The target is a thioredoxin family protein from Rhodospirillales: GGGSAAGSQAAPRAAPASSAPAGAAETTPWEPYSRQKFEALRAEGRPVFLNFTAAWCITCLVNEQVALNRPDVAAAFRTGDVTYLKGDWTNQDAEITAKLEEFGRSGVPLYVFYPAGRDSQPVVLPQLLTVDIVLGGIGAG

The starting design is a 77-residue minibinder: DEEEEEDDEDDEEVEKEVKKEIRKSMRKLYEENYPDDDDVLSDEVIEKNVEKIYRAMLKLGLKSLKEMKEFIKKNIQ

Predicted starting complex, target first:
Amino acid sequence: GGGSAAGSQAAPRAAPASSAPAGAAETTPWEPYSRQKFEALRAEGRPVFLNFTAAWCITCLVNEQVALNRPDVAAAFRTGDVTYLKGDWTNQDAEITAKLEEFGRSGVPLYVFYPAGRDSQPVVLPQLLTVDIVLGGIGAG
Amino acid sequence: DEEEEEDDEDDEEVEKEVKKEIRKSMRKLYEENYPDDDDVLSDEVIEKNVEKIYRAMLKLGLKSLKEMKEFIKKNIQ
Repeated sequence: GGGSAAGSQAAPRAAPASSAPAGAAETTPWEPYSRQKFEALRAEGRPVFLNFTAAWCITCLVNEQVALNRPDVAAAFRTGDVTYLKGDWTNQDAEITAKLEEFGRSGVPLYVFYPAGRDSQPVVLPQLLTVDIVLGGIGAG
Repeated sequence: DEEEEEDDEDDEEVEKEVKKEIRKSMRKLYEENYPDDDDVLSDEVIEKNVEKIYRAMLKLGLKSLKEMKEFIKKNIQ
């Protein structure tokens, strides 16, 4: 991975990010969650990692720093062709609220991995993440 | 009488106390659960996120210390 590993806050997977903004913290590429985008990926049988988070969420921000934004996770998502969708629940968006309720949750964080396959069963990860937990959850570890 | 007048005069105090609570919670969570991670959650990163969290709570309309502390507890646990 060359010097262009760092992305912007909303870094699309296709965007060739400039290398300059990386600092020490790299960002695992992600796309915004929407019901339509999620359902399309599921219909294609694509593996999907959902991260439901909020700007006010202490645990969520720690998990991004200690696990989700680490190079090992970014590499595993890339190798597995995992589409990483981040749902921003800062304003308690109705689509995200509905998805949280599907998993019996009324808040964030929520981390869900859907393996490849249109009918694959979701894997719900713990609310406290490590790199190993994420890698194991997606079957890379 | 009408409402809790303390809320207006306590804005700076509420901010200070809420940020202190956020900082304490973030540091405790990190130190207790990630003892092998050096410098990932530096003081600079912590302070940046403390400010971000507090301002996000204000945008939700939370104002009192009690409301904000309850919100933090509900949404961390």

The site centres on a helical stretch of the target bearing I58, T59, L61, V62, N63, Q65 and V66. Nearby target loops add A55, W56, C57, R70, T90, N91 and L128 to T130. The binder meets this largely hydrophobic surface with three helices and adjoining loops. All structures and binding outcomes here are predicted, and none has been measured. Each mutant is compared with the parent sequence, meaning the best design so far, and every change is made in the binder.

What does L29F+N49F+E51N do?

Result: Predicted binding is improved, and this mutant becomes the parent sequence. In the first helix, F29 keeps the leucine's contacts with the target's T59, V62 and L128 and also reaches I58. In the second, F49 lies against the target's L61, as asparagine did, and extends to Q65. Position 51 makes no lasting contact in either form. The binder's V40 also gains a backbone hydrogen bond to the target's Q65, though some packing elsewhere is lost. Aromatic rings plausibly cover this surface better, but no one change can be credited.

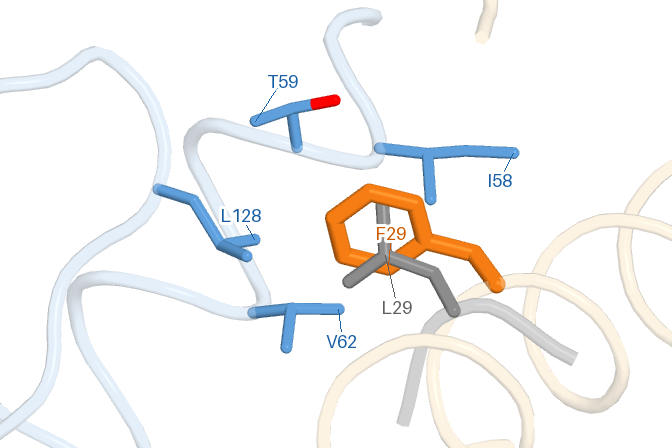
L29F beside the target's I58, T59, V62 and L128, with the old side chain gray, the new one orange and target residues blue. In every panel, a dashed line is a polar contact in that particular model; some don't hold up in repeat predictions, and the text doesn't count them.

How does N33Y fare?

Result: It underperforms in silico. Tyrosine at this first-helix position rests on the target's L128, just as asparagine does, so the ring finds no new partner. Elsewhere, the binder's L41 gains the target's V62, while the binder's L60 leaves the target's N91. These shifts do not clearly explain the decline.

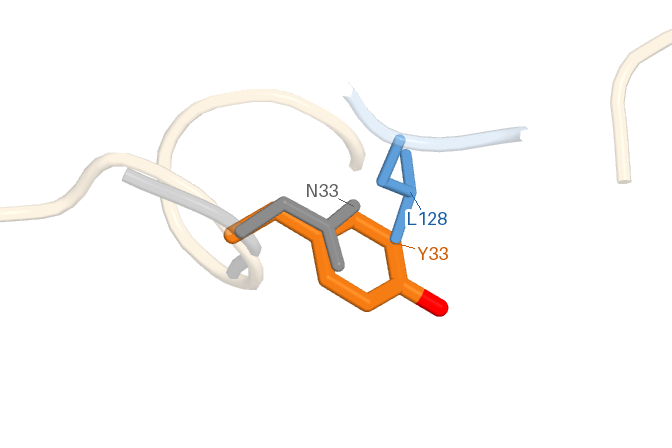
N33Y and the target's L128.

What happens with V45H, in the second helix?

Result: Predicted binding is reduced. Histidine keeps valine's packing against the target's Q65 and adds a hydrogen bond to it. That bond may not repay the cost of drawing polar groups away from water.

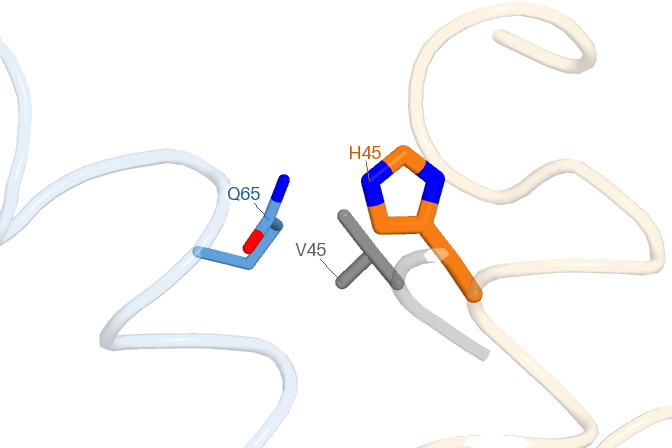
V45H and the target's Q65.

What is the effect of Y34L, in the loop after the first helix?

Result: Predicted binding is sharply reduced. Tyrosine lies on the target's V62 and V66 and hydrogen bonds to N63 and the backbone of L129. Leucine, shorter and without a polar tip, holds no steady contact. The binder's V40 also loses its backbone bond to the target's Q65, suggesting that the tyrosine helps seat the whole loop.

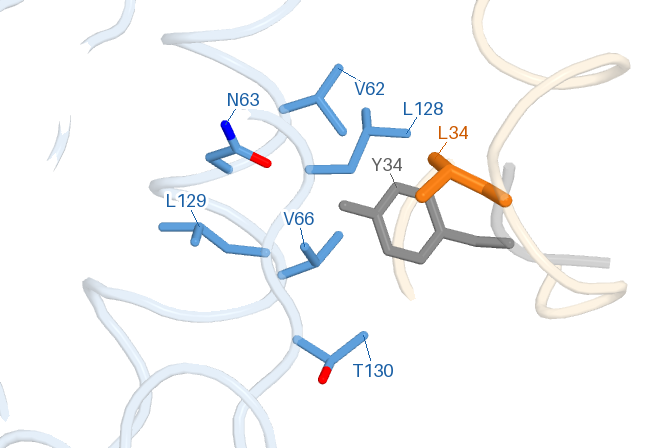
Y34L with the target's V62, N63, V66, L128, L129 and T130.

How does N33V+V45S+L60T compare?

Result: This mutant underperforms badly in silico. In the parent sequence, these positions touch the target's L128, Q65 and N91, respectively. The mutant cannot be placed reliably on the target, so its contacts are unknown. All the new residues favor helices only weakly, and S45 and T60 offer less hydrophobic surface, but the cause remains uncertain.

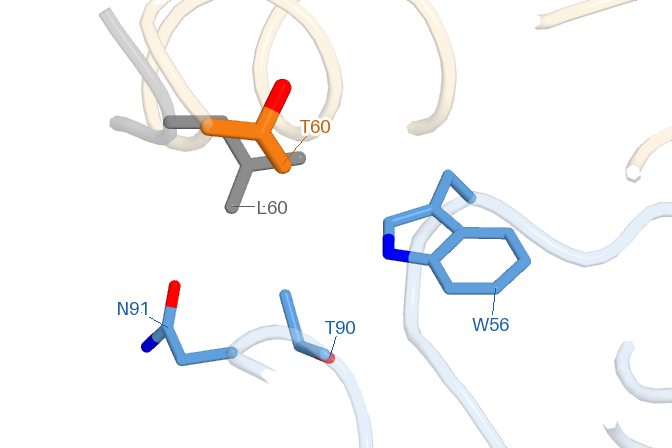
L60T with the target's W56, T90 and N91.

What follows from D37Y?

Result: The mutant outperforms the parent sequence in silico and replaces it. Aspartate in this loop has no consistent partner, whereas tyrosine packs against the target's V66. The binder's L41 also picks up the target's V62 and V66, and the binder's I53 meets the target's I58. A ring probably suits the nonpolar V66 better than a charge does, and may help neighboring residues settle.

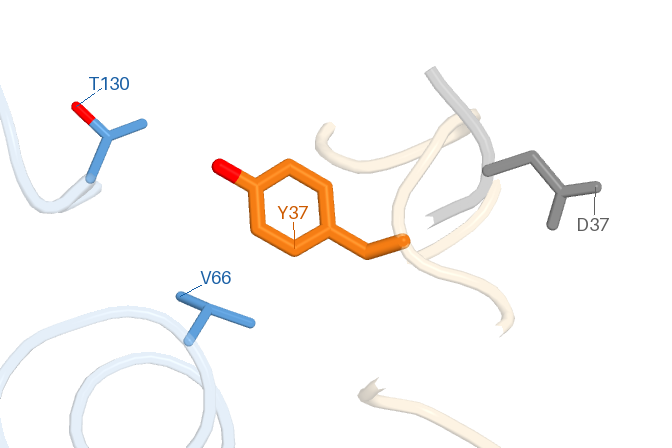
D37Y with the target's V66 and T130.

What about F29V+L41F+F49V?

Result: Predicted binding is greatly reduced. V29 loses the phenylalanine's whole patch of target I58, T59, V62 and L128. In the loop, F41 keeps the target's V62 and V66 but lets go of Q65, while V49 stays on the target's L61 and trades Q65 for V62. The binder's Y37 contact and V40 backbone bond also disappear. Valine seems too short at position 29, though any of the changes could contribute.

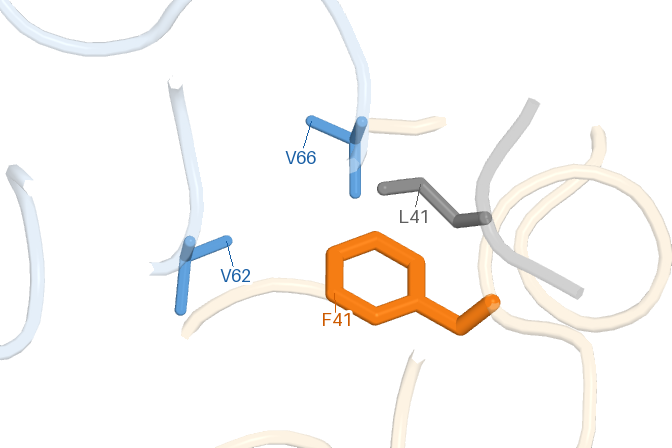
L41F with the target's V62 and V66, the old binder overlaid on the new pose.

How does the loop change V40Y fare?

Result: Predicted binding is essentially unchanged, and the parent sequence stays. Tyrosine gives up valine's packing on the target's Q65 and V66 and leans on R70 instead. The hydrogen bond to Q65 survives, since it comes from the binder's backbone. The exchange of side-chain contacts appears roughly even.

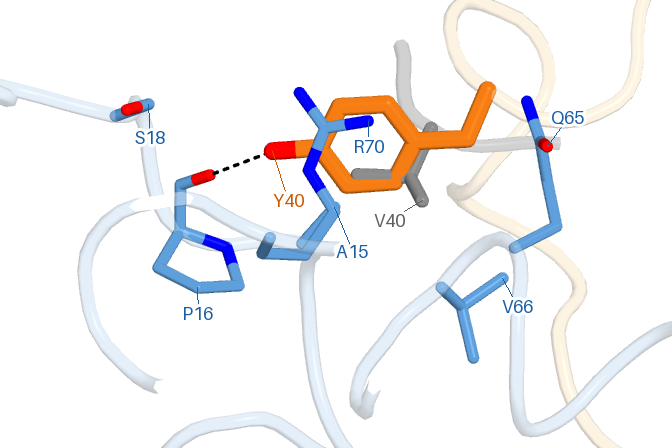
V40Y with the target's A15, P16, S18, Q65, V66 and R70.

What does Y34W do?

Result: It underperforms by a wide margin in silico. Tryptophan still covers the target's V62 and V66 and bonds to the L129 backbone, but its packing shifts from L129 to L128 and the bond to N63 is gone. The binder's K52 also leaves the target's A55. Tyrosine's hydroxyl can both donate and accept hydrogen bonds, while the bulkier indole's NH only donates. Taken with the leucine result, this suggests a need for tyrosine's particular shape and polar tip.

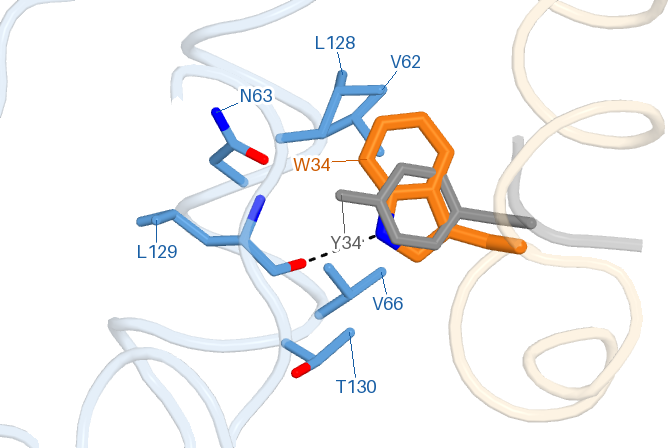
Y34W with the target's V62, N63, V66, L128, L129 and T130.

What is the outcome of F29H?

Result: Predicted binding is about unchanged, so F29 is retained. Histidine keeps the target's I58, T59 and V62, losing only L128. A smaller, more polar ring apparently suffices. Leucine also made contact here and valine did not, so reach may matter more than strong hydrophobicity.

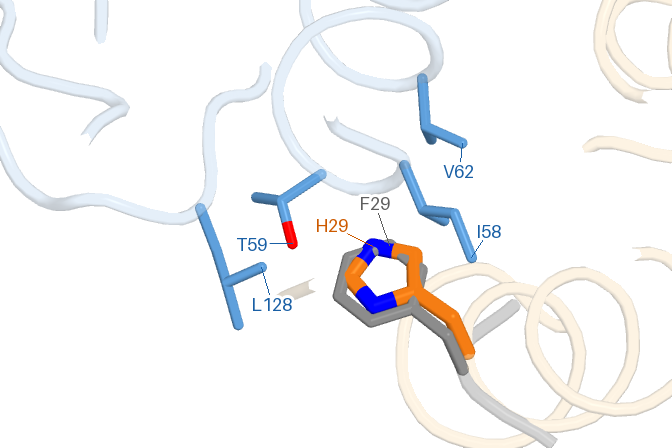
F29H with the target's I58, T59, V62 and L128.

What happens with Y30I, in the first helix?

Result: Predicted binding is improved, making this the new parent sequence. Y30 touched the target's V66 in the starting design but has no steady contact by this stage, and isoleucine only grazes the target's V62. The new bonds form at the binder's C-terminus, where I76 pairs backbone to backbone with the target's I58 and Q77 makes a backbone hydrogen bond to the target's T59. The benefit may be indirect, through a small adjustment in how the binder sits.

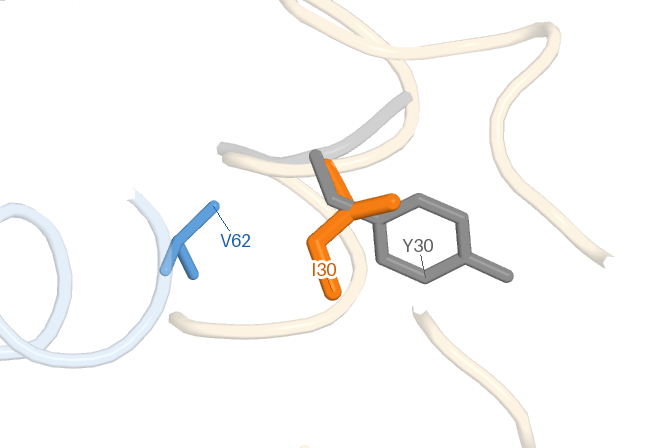
Y30I and the target's V62.

And M26T, one helical turn earlier?

Result: Predicted binding is roughly unchanged, and the change is not kept. Threonine touches the target's I58, as methionine does. The binder's F49 gains the target's V62, while the binder's I76 loses its backbone bond. Position 26 seems not to require a long side chain.

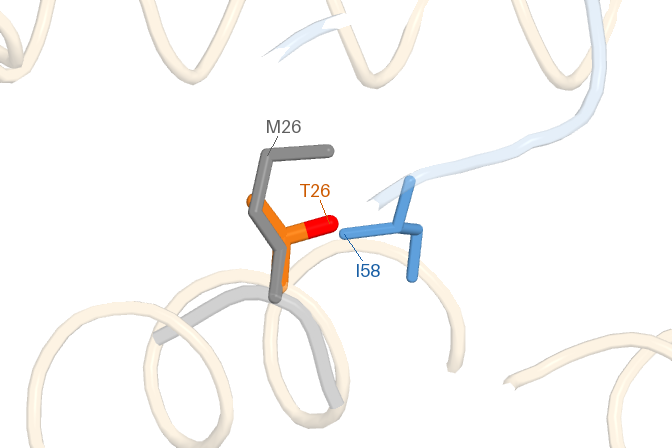
M26T and the target's I58.

How does Y34L fare now that the binder carries Y37 and I30?

Result: Predicted binding is again heavily reduced. Leucine touches the target's L128 but gives up tyrosine's packing on V62, V66 and L129 and its bonds to N63 and L129. The backbone bonds at the binder's C-terminus vanish too. The intervening changes evidently cannot compensate for losing this tyrosine.

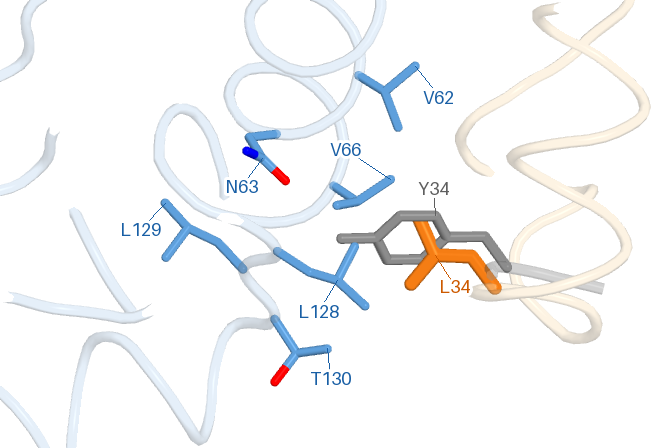
Y34L in the updated binder, with the target's V62, N63, V66, L128, L129 and T130.

What does S25A+Y37I+L60F do?

Result: The mutant underperforms severely in silico. Position 25, in the first helix, only brushes the target's I58 either way. I37 makes glancing contact with the target's V66, where tyrosine packed. In the second helix, F60 trades leucine's packing on the target's N91 for faint contacts with W56, T90, N91 and Q92. The binder's C-terminal backbone bonds are also lost. Looser packing is a plausible cause, but the changes cannot be separated.

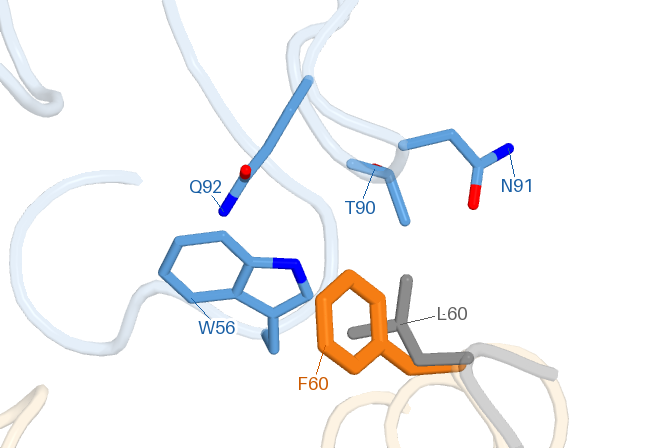
L60F with the target's W56, T90, N91 and Q92.

What is the effect of I76M, near the C-terminus?

Result: The change leaves predicted binding practically unchanged and is not carried forward. Methionine preserves the hydrophobic contact with the target's I58, although the backbone bonds from binder positions 76 and 77 disappear. Those bonds therefore seem dispensable, and may not be the reason Y30I helped.

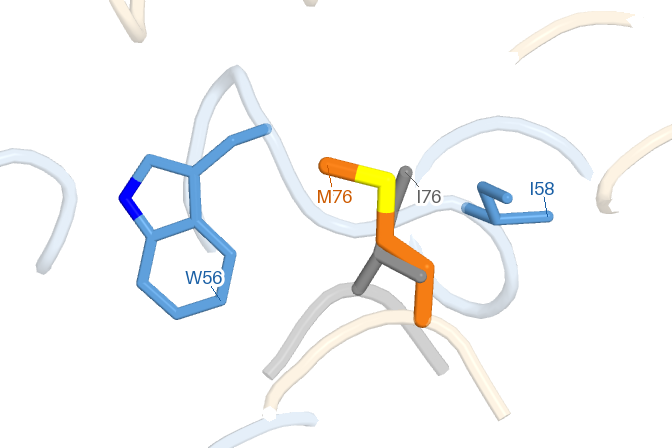
I76M with the target's W56 and I58.

How does F49Y compare?

Result: Predicted binding is more or less unchanged, so F49 stays. The ring still lies on the target's L61 and Q65, and tyrosine adds hydrogen bonds to Q65 and the L61 backbone. These may simply replace bonds to water, giving little net gain.

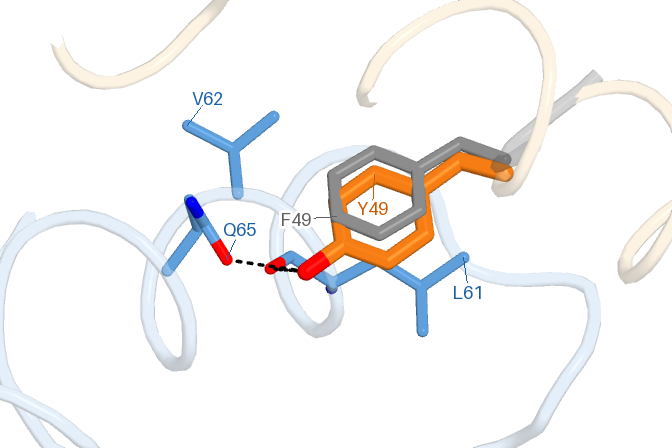
F49Y with the target's L61, V62 and Q65.

What happens with Y34F+F71V+I76A?

Result: Predicted binding is reduced. F34 stays on the target's V62 and V66 but, lacking a hydroxyl, makes no bond to N63 or L129. V71, in the third helix, no longer reaches the target's W56, and A76 loses the target's I58. The binder's Q77 backbone bond goes as well. The outcome fits a role for the tyrosine hydroxyl, but the lost packing could also account for it.

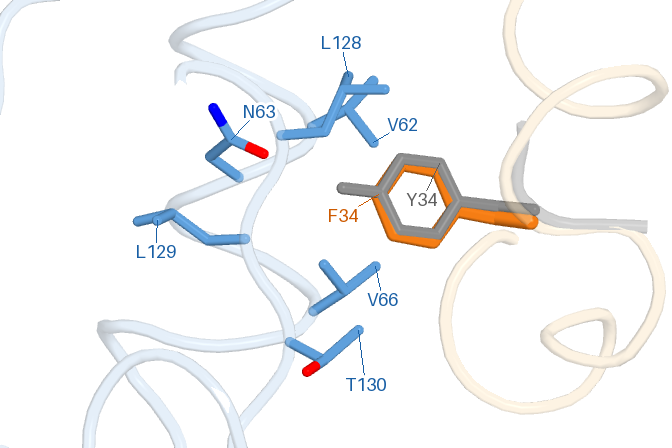
Y34F with the target's V62, N63, V66, L128, L129 and T130.

The best design overall carries L29F+Y30I+D37Y+N49F+E51N. It far outperforms the starting design in silico, and its interface is modelled with confidence.

Its sequence is: DEEEEEDDEDDEEVEKEVKKEIRKSMRKFIEENYPDYDDVLSDEVIEKFVNKIYRAMLKLGLKSLKEMKEFIKKNIQ

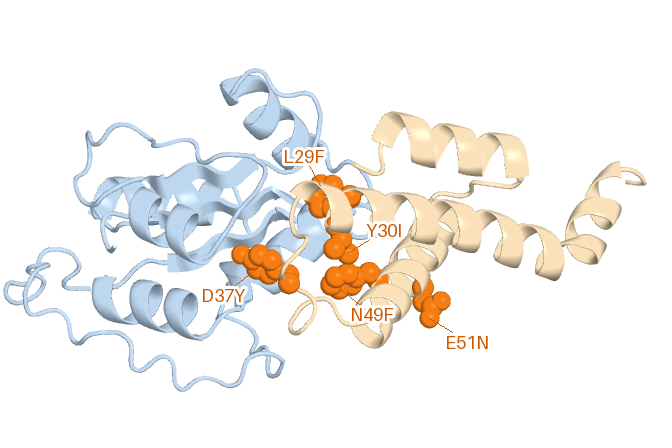
The final complex, with the target pale blue, the binder pale orange and side chains that differ from the start shown as orange spheres.

Above all, the predictions favor tyrosine at binder position 34, covering the target's V62 and V66 while bonding to N63 and the L129 backbone. Around it, they favor a ring at 29 that reaches the target's I58, T59 and V62, tyrosine at 37 against the target's V66, and isoleucine over tyrosine at 30. Either phenylalanine or tyrosine at 49 suits the target's L61 and Q65. The binder's L41, V45, I53, L60, F71 and I76 extend the nonpolar packing, although the evidence for each is thinner. Positions 26 and 40 tolerate the substitutions tried.

The predictions argue against replacing the binder's Y34, placing tyrosine at 33 or histidine at 45, and shortening several contact side chains at once. Extra hydrogen bonds from positions 45 and 49 bring no predicted gain, so polar groups appear most useful where, as at 34, they come with a close fit.